# A minibinder on the strand edge of a Luteibacter universal stress protein

The binder covered an exposed β-strand of a universal stress protein from Luteibacter, together with the loops at either end, a neighbouring helix and the N-terminus. All structures and binding outcomes described here were predicted from models of the interface, and none was measured.

Target sequence: MFHHLLVATGSHPRSFRAVCAGLRLAWCTGIPVTILFVVDVSPSGGPASQGSSRDAIAAGERLFARARRIAASLRIGCTCRYGFGSDADSVIAEAMATQDCDLLVLPPPPITKPAAREAGCDV

Starting binder, 64 residues: MSKYKIEIADGELRIENEGVEQLFYIYVYAKDEKGKVRPFTSDKLRKKAEKKAKELIKILEKMQ

The two are predicted to dock like this:
Amino acid sequence: MFHHLLVATGSHPRSFRAVCAGLRLAWCTGIPVTILFVVDVSPSGGPASQGSSRDAIAAGERLFARARRIAASLRIGCTCRYGFGSDADSVIAEAMATQDCDLLVLPPPPITKPAAREAGCDV
Amino acid sequence: MSKYKIEIADGELRIENEGVEQLFYIYVYAKDEKGKVRPFTSDKLRKKAEKKAKELIKILEKMQ
Repeated sequence: MFHHLLVATGSHPRSFRAVCAGLRLAWCTGIPVTILFVVDVSPSGGPASQGSSRDAIAAGERLFARARRIAASLRIGCTCRYGFGSDADSVIAEAMATQDCDLLVLPPPPITKPAAREAGCDV
Repeated sequence: MSKYKIEIADGELRIENEGVEQLFYIYVYAKDEKGKVRPFTSDKLRKKAEKKAKELIKILEKMQ
């Protein structure tokens, strides 16, 4: 049994497809969903150039508005949050722990990469 | 007829759609008695996550 679904998104072109998949999955499983919009605060932008973060938040607000409309029509518990950081994996891991999530939906990575490591065992 | 497969790497379990363009990835986690998730540190937690993932795949197949 699952308890809480996290959908991690961002400015990635396919982010809303992941949101739709997550909402449908939450509907079919009967669990709440948190939609996390990850905002990259890499040093390349610097503190004085917070304009890129403003653009990301504006995109996030549009995505959240769309997601909330779908969640309301399906009667799904939906929480929308931003996560700030330079490492998306760390931002997502923190949110998973904080929201006590056991199911995660991500958009696919851009361009496929070869599987460099198949065995991640501790033998 | 399953279009989904389970892939395990780096202590994480992912469900992939084999037959078509990947539109999203789904990661499944198991909690121990203390509620710890990601990544799994034992074969017991891995097998528990696999069982949960197989149940989820049945749901995913019905969603089509």

In the starting model, binder Tyr25, Tyr27 and Tyr29 formed backbone hydrogen bonds with target Leu106, Leu104 and Asp102, respectively. Binder Phe24 rested on target Ala18, Ala21 and Val105, while the binder's helix covered target Phe2, Leu103 and the helical surface from Arg24 to Thr29. Each round made substitutions in the binder that was then the running best and was compared with it.

## The acidic loop and the paired strand

Round 1 introduced Lys31Asn at a loop position that formed a salt bridge with target Asp100. Predicted binding was essentially unchanged, and the substitution was not kept. Asparagine hydrogen-bonded to the same aspartate, suggesting that a neutral polar contact could stand in for this charge pair.

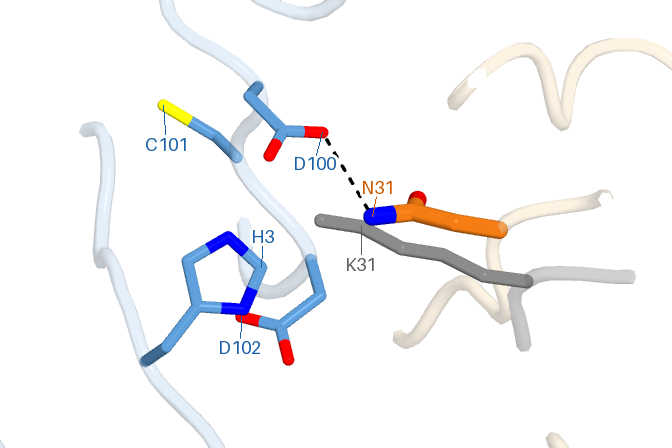
Lys31Asn near target His3, Asp100, Cys101 and Asp102, with the old side chain gray, the new one orange and target residues blue. These views use one predicted model apiece and draw its polar contacts as dashes; the text goes by what most predictions agree on, which may be fewer bonds.

Round 2 combined Tyr27Arg + Gln64Asn. Tyr27 lay against target Leu104 and Leu106, and the terminal Gln64 grazed target Arg24. The variant came out behind in the prediction and was dropped. Both new residues retained the old contacts, leaving the loss unexplained, although a charged arginine may suit a leucine surface less well than an aromatic ring does.

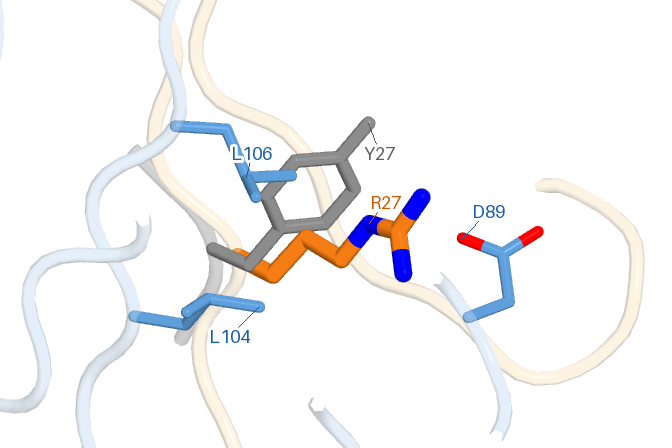
Tyr27Arg with target Asp89, Leu104 and Leu106.

Round 3 tested Lys31Arg + Val37Ala, replacing the lysine paired with target Asp100 and a loop valine that brushed target Cys101. This design was predicted to bind more tightly and became the running best. Arg31 formed salt bridges with target Asp100 and Asp102 and hydrogen bonds with His3 and the Asp100 backbone. Ala37 settled against target Asp102, while binder Tyr29 left target Leu104. Arginine's broad guanidinium group can engage several partners at once, and alanine may have made room for it, but their contributions were not separated.

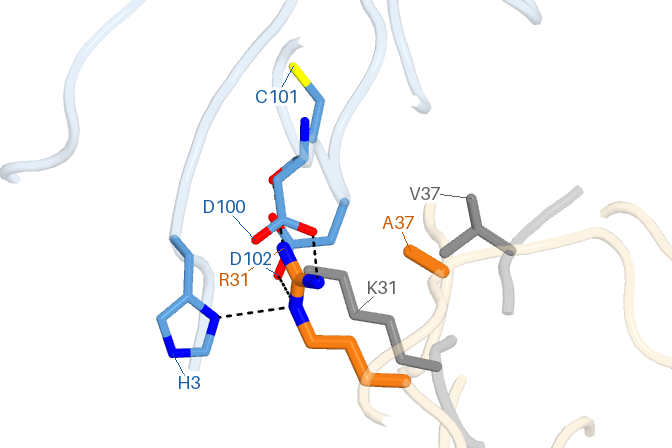
Lys31Arg + Val37Ala beside target His3, Asp100, Cys101 and Asp102.

In round 4, Tyr25Asp + Ile59Phe changed a strand residue resting on target Pro108 and Pro109 and a helix residue touching target Thr29. The pair fell far behind in the prediction and was discarded. Asp25 kept its backbone hydrogen bond but lost the prolines. Phe59 met target Cys28 instead of Thr29, and binder Met63 lost target Leu25. Aromatic rings pack well on proline, so removing the tyrosine was a plausible cost, as was disturbing the helix.

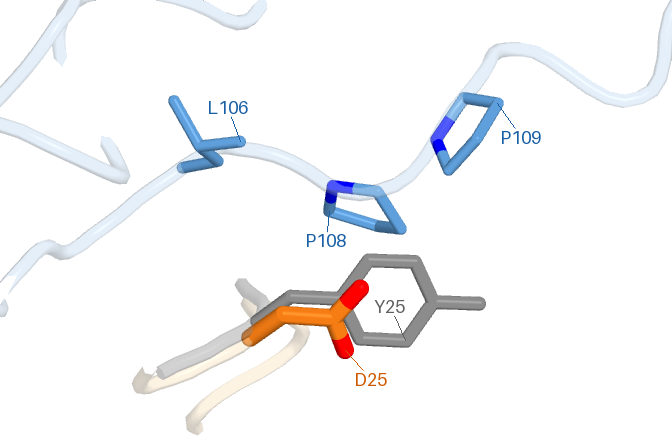
Tyr25Asp with target Leu106, Pro108 and Pro109.

## The hydrophobic surface and its margins

Round 5 made Val28Leu + Glu55Phe. Val28, in the strand, contacted target Phe2, and Glu55, in the helix, contacted target Met1. The variant was predicted to bind much more weakly and was not retained. Leu28 reached target Leu103 as well as Phe2, but binder Leu56 lost its hold on Leu103, and Phe55 only skimmed Phe2. The longer leucine may have displaced its neighbour from a tightly filled space.

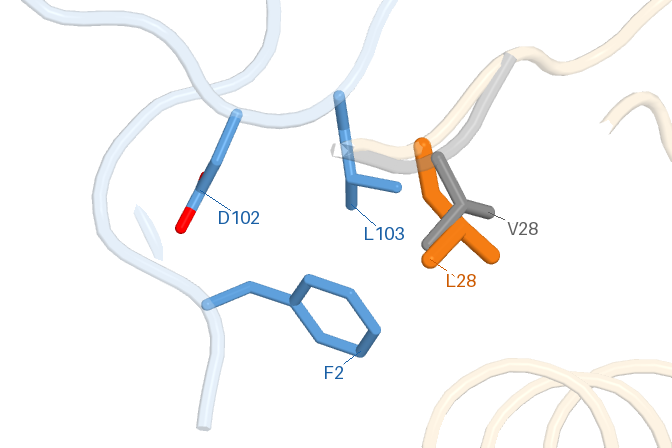
Val28Leu near target Phe2, Asp102 and Leu103.

Round 6 altered two loops with Leu23Phe + Arg38Trp. Leu23 lightly touched target Arg17 and Pro108, and Arg38 lay on target Ala97. The prediction put this design behind, so it was set aside. Phe23 packed against target Arg17, Trp38 against Ala93, and binder Tyr29 regained Leu104. However, binder Arg31 lost its packing and salt bridge with target Asp102, which may have outweighed the added contacts.

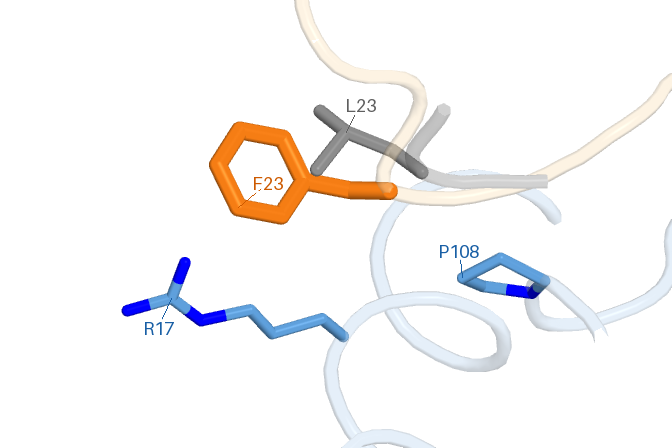
Leu23Phe beside target Arg17 and Pro108.

Round 7 paired Ile26Phe + Glu55Trp. The strand residue Ile26 made only glancing contact with target Leu25, Leu103, Leu104 and Val105, while Glu55 rested on target Met1. The design came out level in the prediction, and the running best stood. Phe26 packed on target Leu25 and Val105, and Trp55 on Phe2 and Thr29. The extra hydrophobic bulk was evidently accommodated without net benefit.

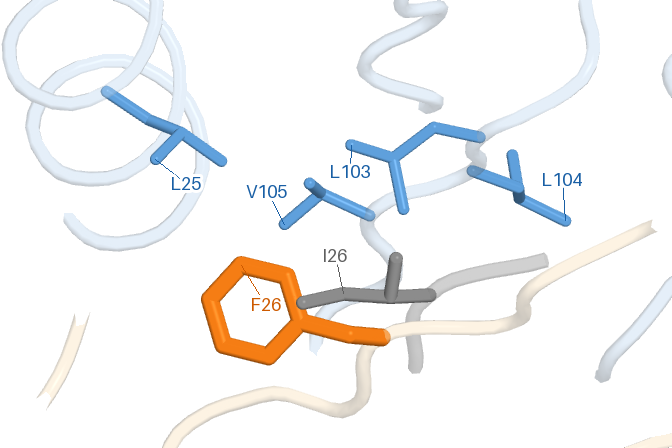
Ile26Phe among target Leu25, Leu103, Leu104 and Val105.

Round 8 placed Ile26Val + Glu55Ala at the same two positions, the first loosely fitted and the second against target Met1. Predicted binding again stayed about the same, and neither substitution was kept. Val26 remained in loose contact, and Ala55 had no consistent partner, suggesting that the glutamate's contact with Met1 was dispensable.

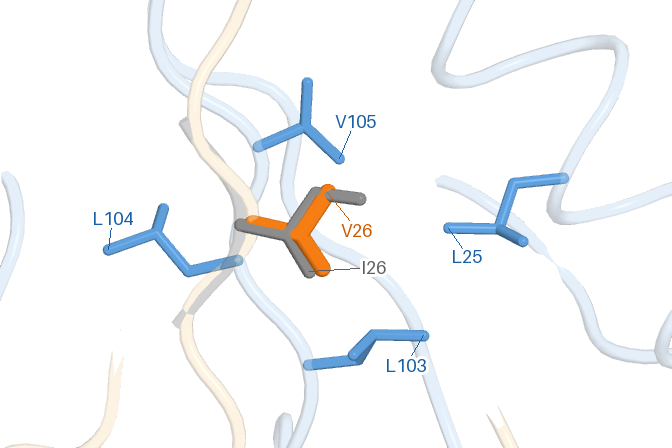
Ile26Val among target Leu25, Leu103, Leu104 and Val105.

In round 9, Tyr27Ser + Met63Ile replaced the tyrosine covering target Leu104 and Leu106 and the methionine spanning target Arg24, Leu25 and Cys28. The variant came out far behind in the prediction and was abandoned. Ser27 retained its backbone hydrogen bond but lost target Leu106, and Ile63 lost Leu25, although binder Ile26 gained packing on Leu103. Shorter side chains probably left both hydrophobic patches less well covered.

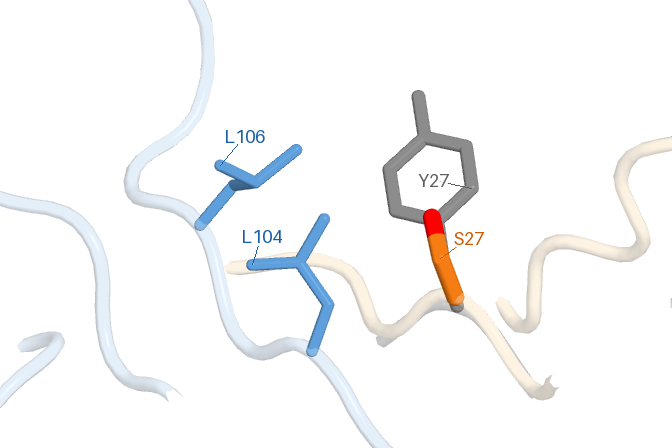
Tyr27Ser with target Leu104 and Leu106.

## The peripheral loops

Round 10 introduced Gly35Lys + Arg38Ser, at a glycine that just reached target Asp100 and the arginine on target Ala97. Much weaker binding was predicted, and the pair was rejected. Lys35 formed no salt bridge and only grazed Asp100, while Ser38 had no stable target contact. Losing the Ala97 contact may have mattered, or the loop may have needed a backbone conformation that glycine adopts most easily.

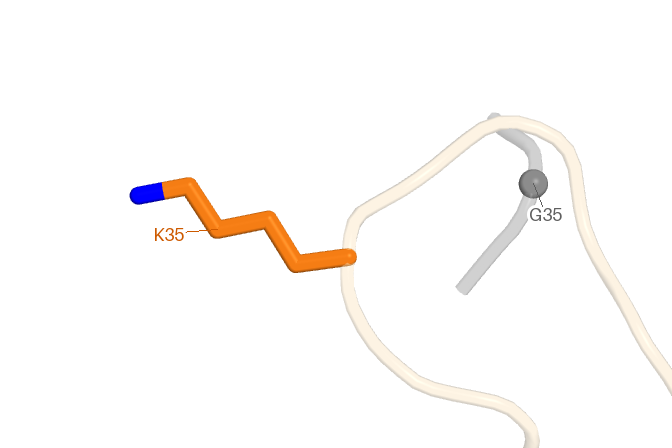
Gly35Lys, with the old binder overlaid on the new pose and no target residue near enough to draw.

Round 11 made the single substitution Ser2Ile, near the binder's N-terminus, where serine had no persistent target contact. It came out ahead in the prediction and was carried forward. Ile2 likewise stayed off the target, but binder Gln22 now packed on target Pro108. The effect was presumably indirect, perhaps a small adjustment of the binder's fold.

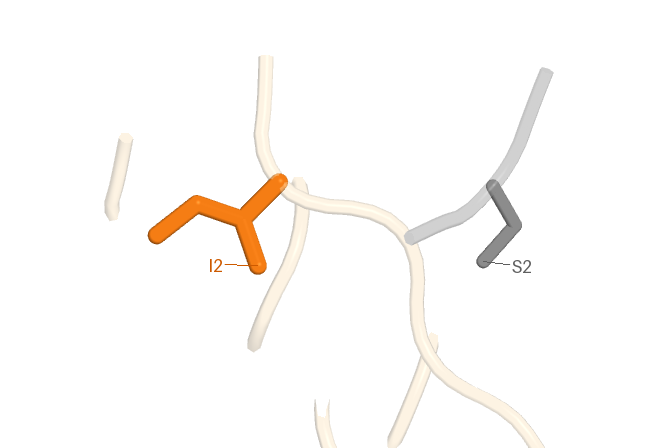
Ser2Ile, with the old binder superposed on the new pose and no target residue within drawing range.

## The binder helix and adjoining strand

Round 12 combined Tyr29Gln + Glu55Arg. Tyr29 packed on target Met96 and Asp102, and Glu55 now barely reached target Met1. The design was predicted to bind more weakly and went no further. Both positions kept their contacts. Elsewhere, binder Gln22 gained a backbone hydrogen bond to target Arg14, and binder Leu60 replaced Leu56 on target Leu25. These changes offered no clear explanation, though glutamine presents less nonpolar surface to a methionine than tyrosine does.

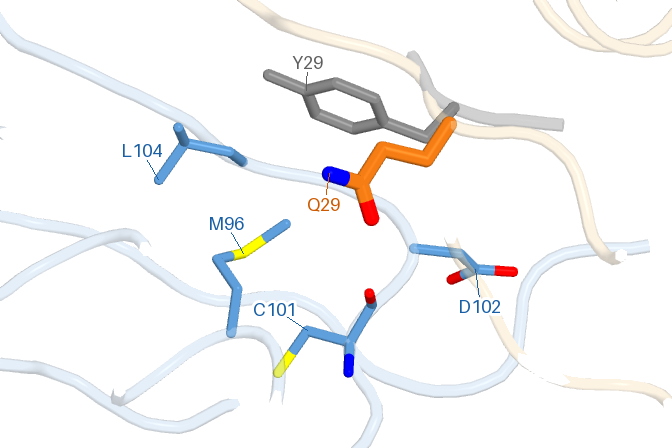
Tyr29Gln with target Met96, Cys101, Asp102 and Leu104.

Round 13 changed adjacent helix residues with Glu55Lys + Leu56Ile. Glu55 brushed target Met1, and Leu56 sat on target Phe2, Leu25 and Leu103. The prediction placed the pair ahead, making it the running best. Lys55 still only brushed Met1, Ile56 kept Phe2 and Leu103 but left Leu25, and binder Ile59 gained target Cys28. The helix may have seated better, although the gain could not be assigned to either substitution.

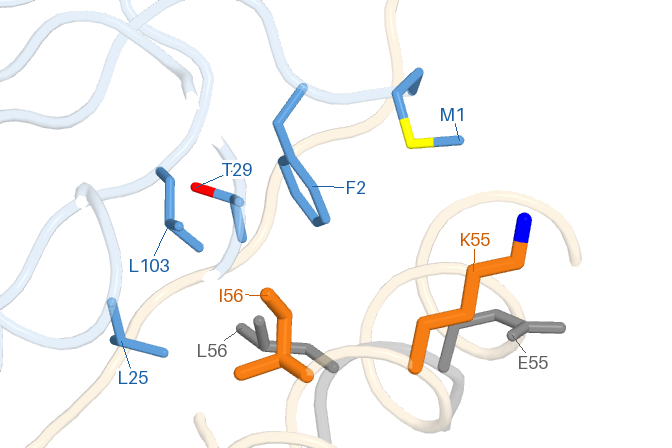
Glu55Lys + Leu56Ile near target Met1, Phe2, Leu25, Thr29 and Leu103.

Round 14 tested Ile26Val + Arg46Lys. Ile26 still sat loosely by target Leu25 and the target strand, and the helix residue Arg46 had no regular target partner. Tighter binding was predicted, and both substitutions were adopted. Val26 now packed on target Leu25 and Val105, while Lys46 remained clear of the target. Because valine had brought no gain in round 8, any benefit from it may have depended on the accompanying or intervening substitutions.

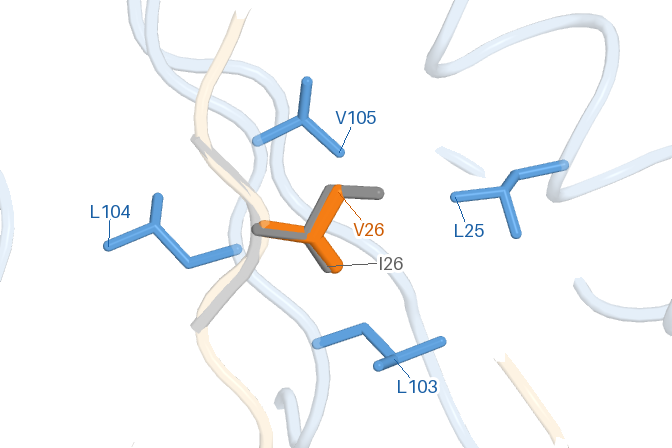
Ile26Val with target Leu25, Leu103, Leu104 and Val105.

## The strand and its flanking contacts

Round 15 introduced Leu23Pro + Val26Ile. Leu23 by then packed on target Arg17, and Val26 on target Leu25 and Val105. The variant fell far behind in the prediction and was dropped. Both new residues made only faint contacts, and binder Gln22 lost target Pro108. Beyond the looser fit of isoleucine, proline's constrained backbone may have distorted the loop leading into the strand.

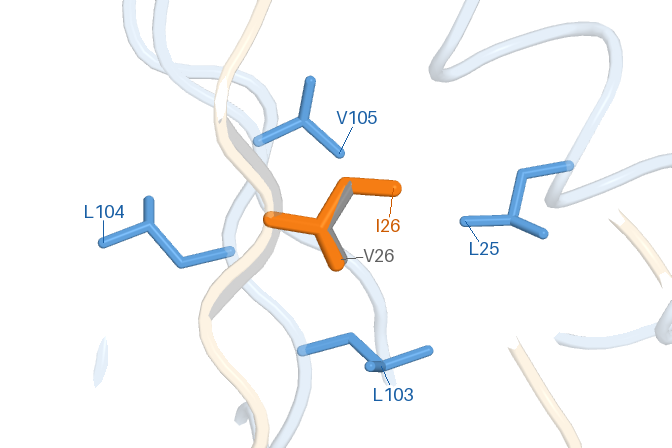
Val26Ile with target Leu25, Leu103, Leu104 and Val105.

Round 16 made Lys52Arg in the helix. Lys52 formed a salt bridge with target Asp102, hydrogen-bonded to the Met1 backbone and packed on Met1 and Phe2. Predicted binding hardly moved, so lysine stayed. Arginine preserved everything except the packing on Met1, suggesting that either long, positive side chain could serve here.

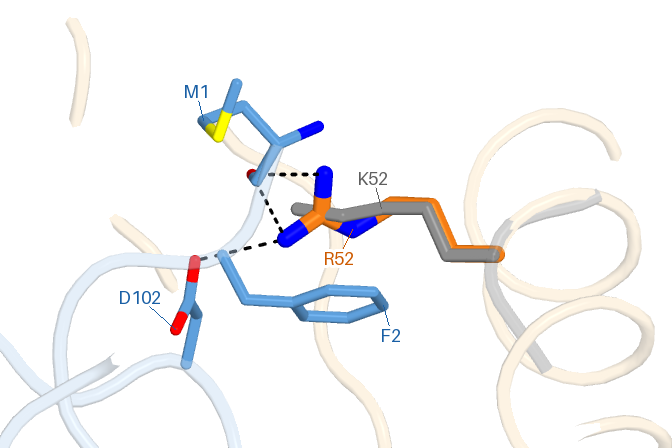
Lys52Arg beside target Met1, Phe2 and Asp102.

In round 17, Leu23Phe + Val28Ala replaced the leucine on target Arg17 and the valine now resting on target Leu103. The design was predicted to bind far more weakly and was discarded. Phe23 kept Arg17, while Ala28 touched target Phe2 instead of Leu103. Binder Glu21 lost its salt bridge with target Arg17, and binder Gln22 and Tyr25 lost Pro108 and Pro109, respectively. Alanine may have underfilled its site while phenylalanine unsettled the loop.

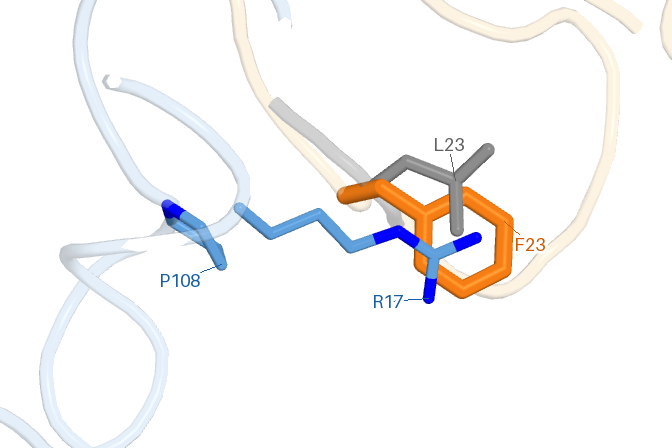
Leu23Phe with target Arg17 and Pro108.

Round 18 tried Leu23Ile + Val28Thr, again replacing the residues on target Arg17 and Leu103. It came out far behind in the prediction and was not kept. The binder could not be placed reliably, so its contacts could not be interpreted. Threonine resembles valine in shape, but its hydroxyl may have been unwelcome in nonpolar surroundings; a branched residue at position 23 could also have been responsible.

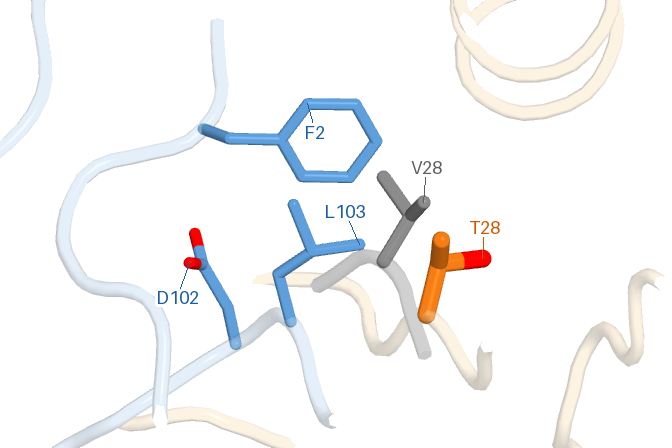
Val28Thr near target Phe2, Asp102 and Leu103.

## The complete interface

The best design overall came from round 14 and carried Ser2Ile + Ile26Val + Lys31Arg + Val37Ala + Arg46Lys + Glu55Lys + Leu56Ile. It was predicted to bind much more tightly than the starting binder, with a confidently modelled interface.

Final binder: MIKYKIEIADGELRIENEGVEQLFYVYVYARDEKGKARPFTSDKLKKKAEKKAKKIIKILEKMQ

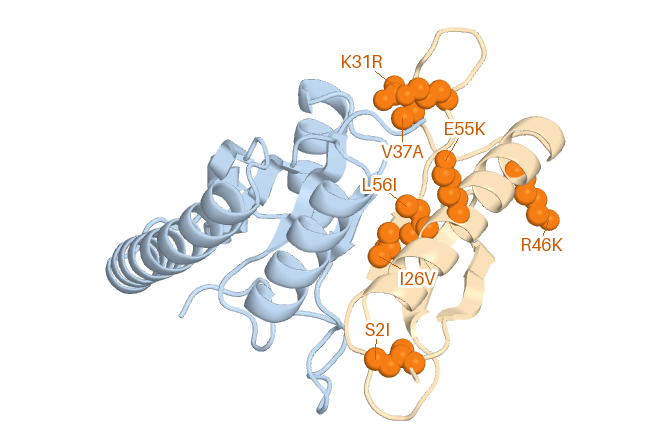
The final complex, with the target pale blue, the binder pale orange and side chains that differ from the start as orange spheres.

The predictions favored a binder strand paired with the backbone of target Asp102, Leu104 and Leu106, with large aromatic side chains along it: Tyr25 on target Pro108 and Pro109, Tyr27 on Leu104 and Leu106, and Tyr29 on Met96. Between them, compact valines at 26 and 28 fitted against target Leu25, Val105 and Leu103. Binder Ile56, Ile59 and Met63 supplied hydrophobic cover over target Phe2, Leu103, Leu25 and Cys28, while position 55 tolerated both small and bulky residues.

At the edges, the models favored complementary charges: arginine at 31, alongside a small Ala37, for target Asp100 and Asp102, and lysine or arginine at 52 for Asp102. Binder Glu21 paired with target Arg14 and Arg17, and Phe24 covered target Ala18 and Ala21, though neither was varied.

The predictions argued against polar or charged replacements for the three tyrosines, against changing the size or polarity of Val28, and against disturbing Leu23, Gly35 or Arg38. Each of these substitutions was tested with a partner, so the cautions apply most firmly to the combinations tried.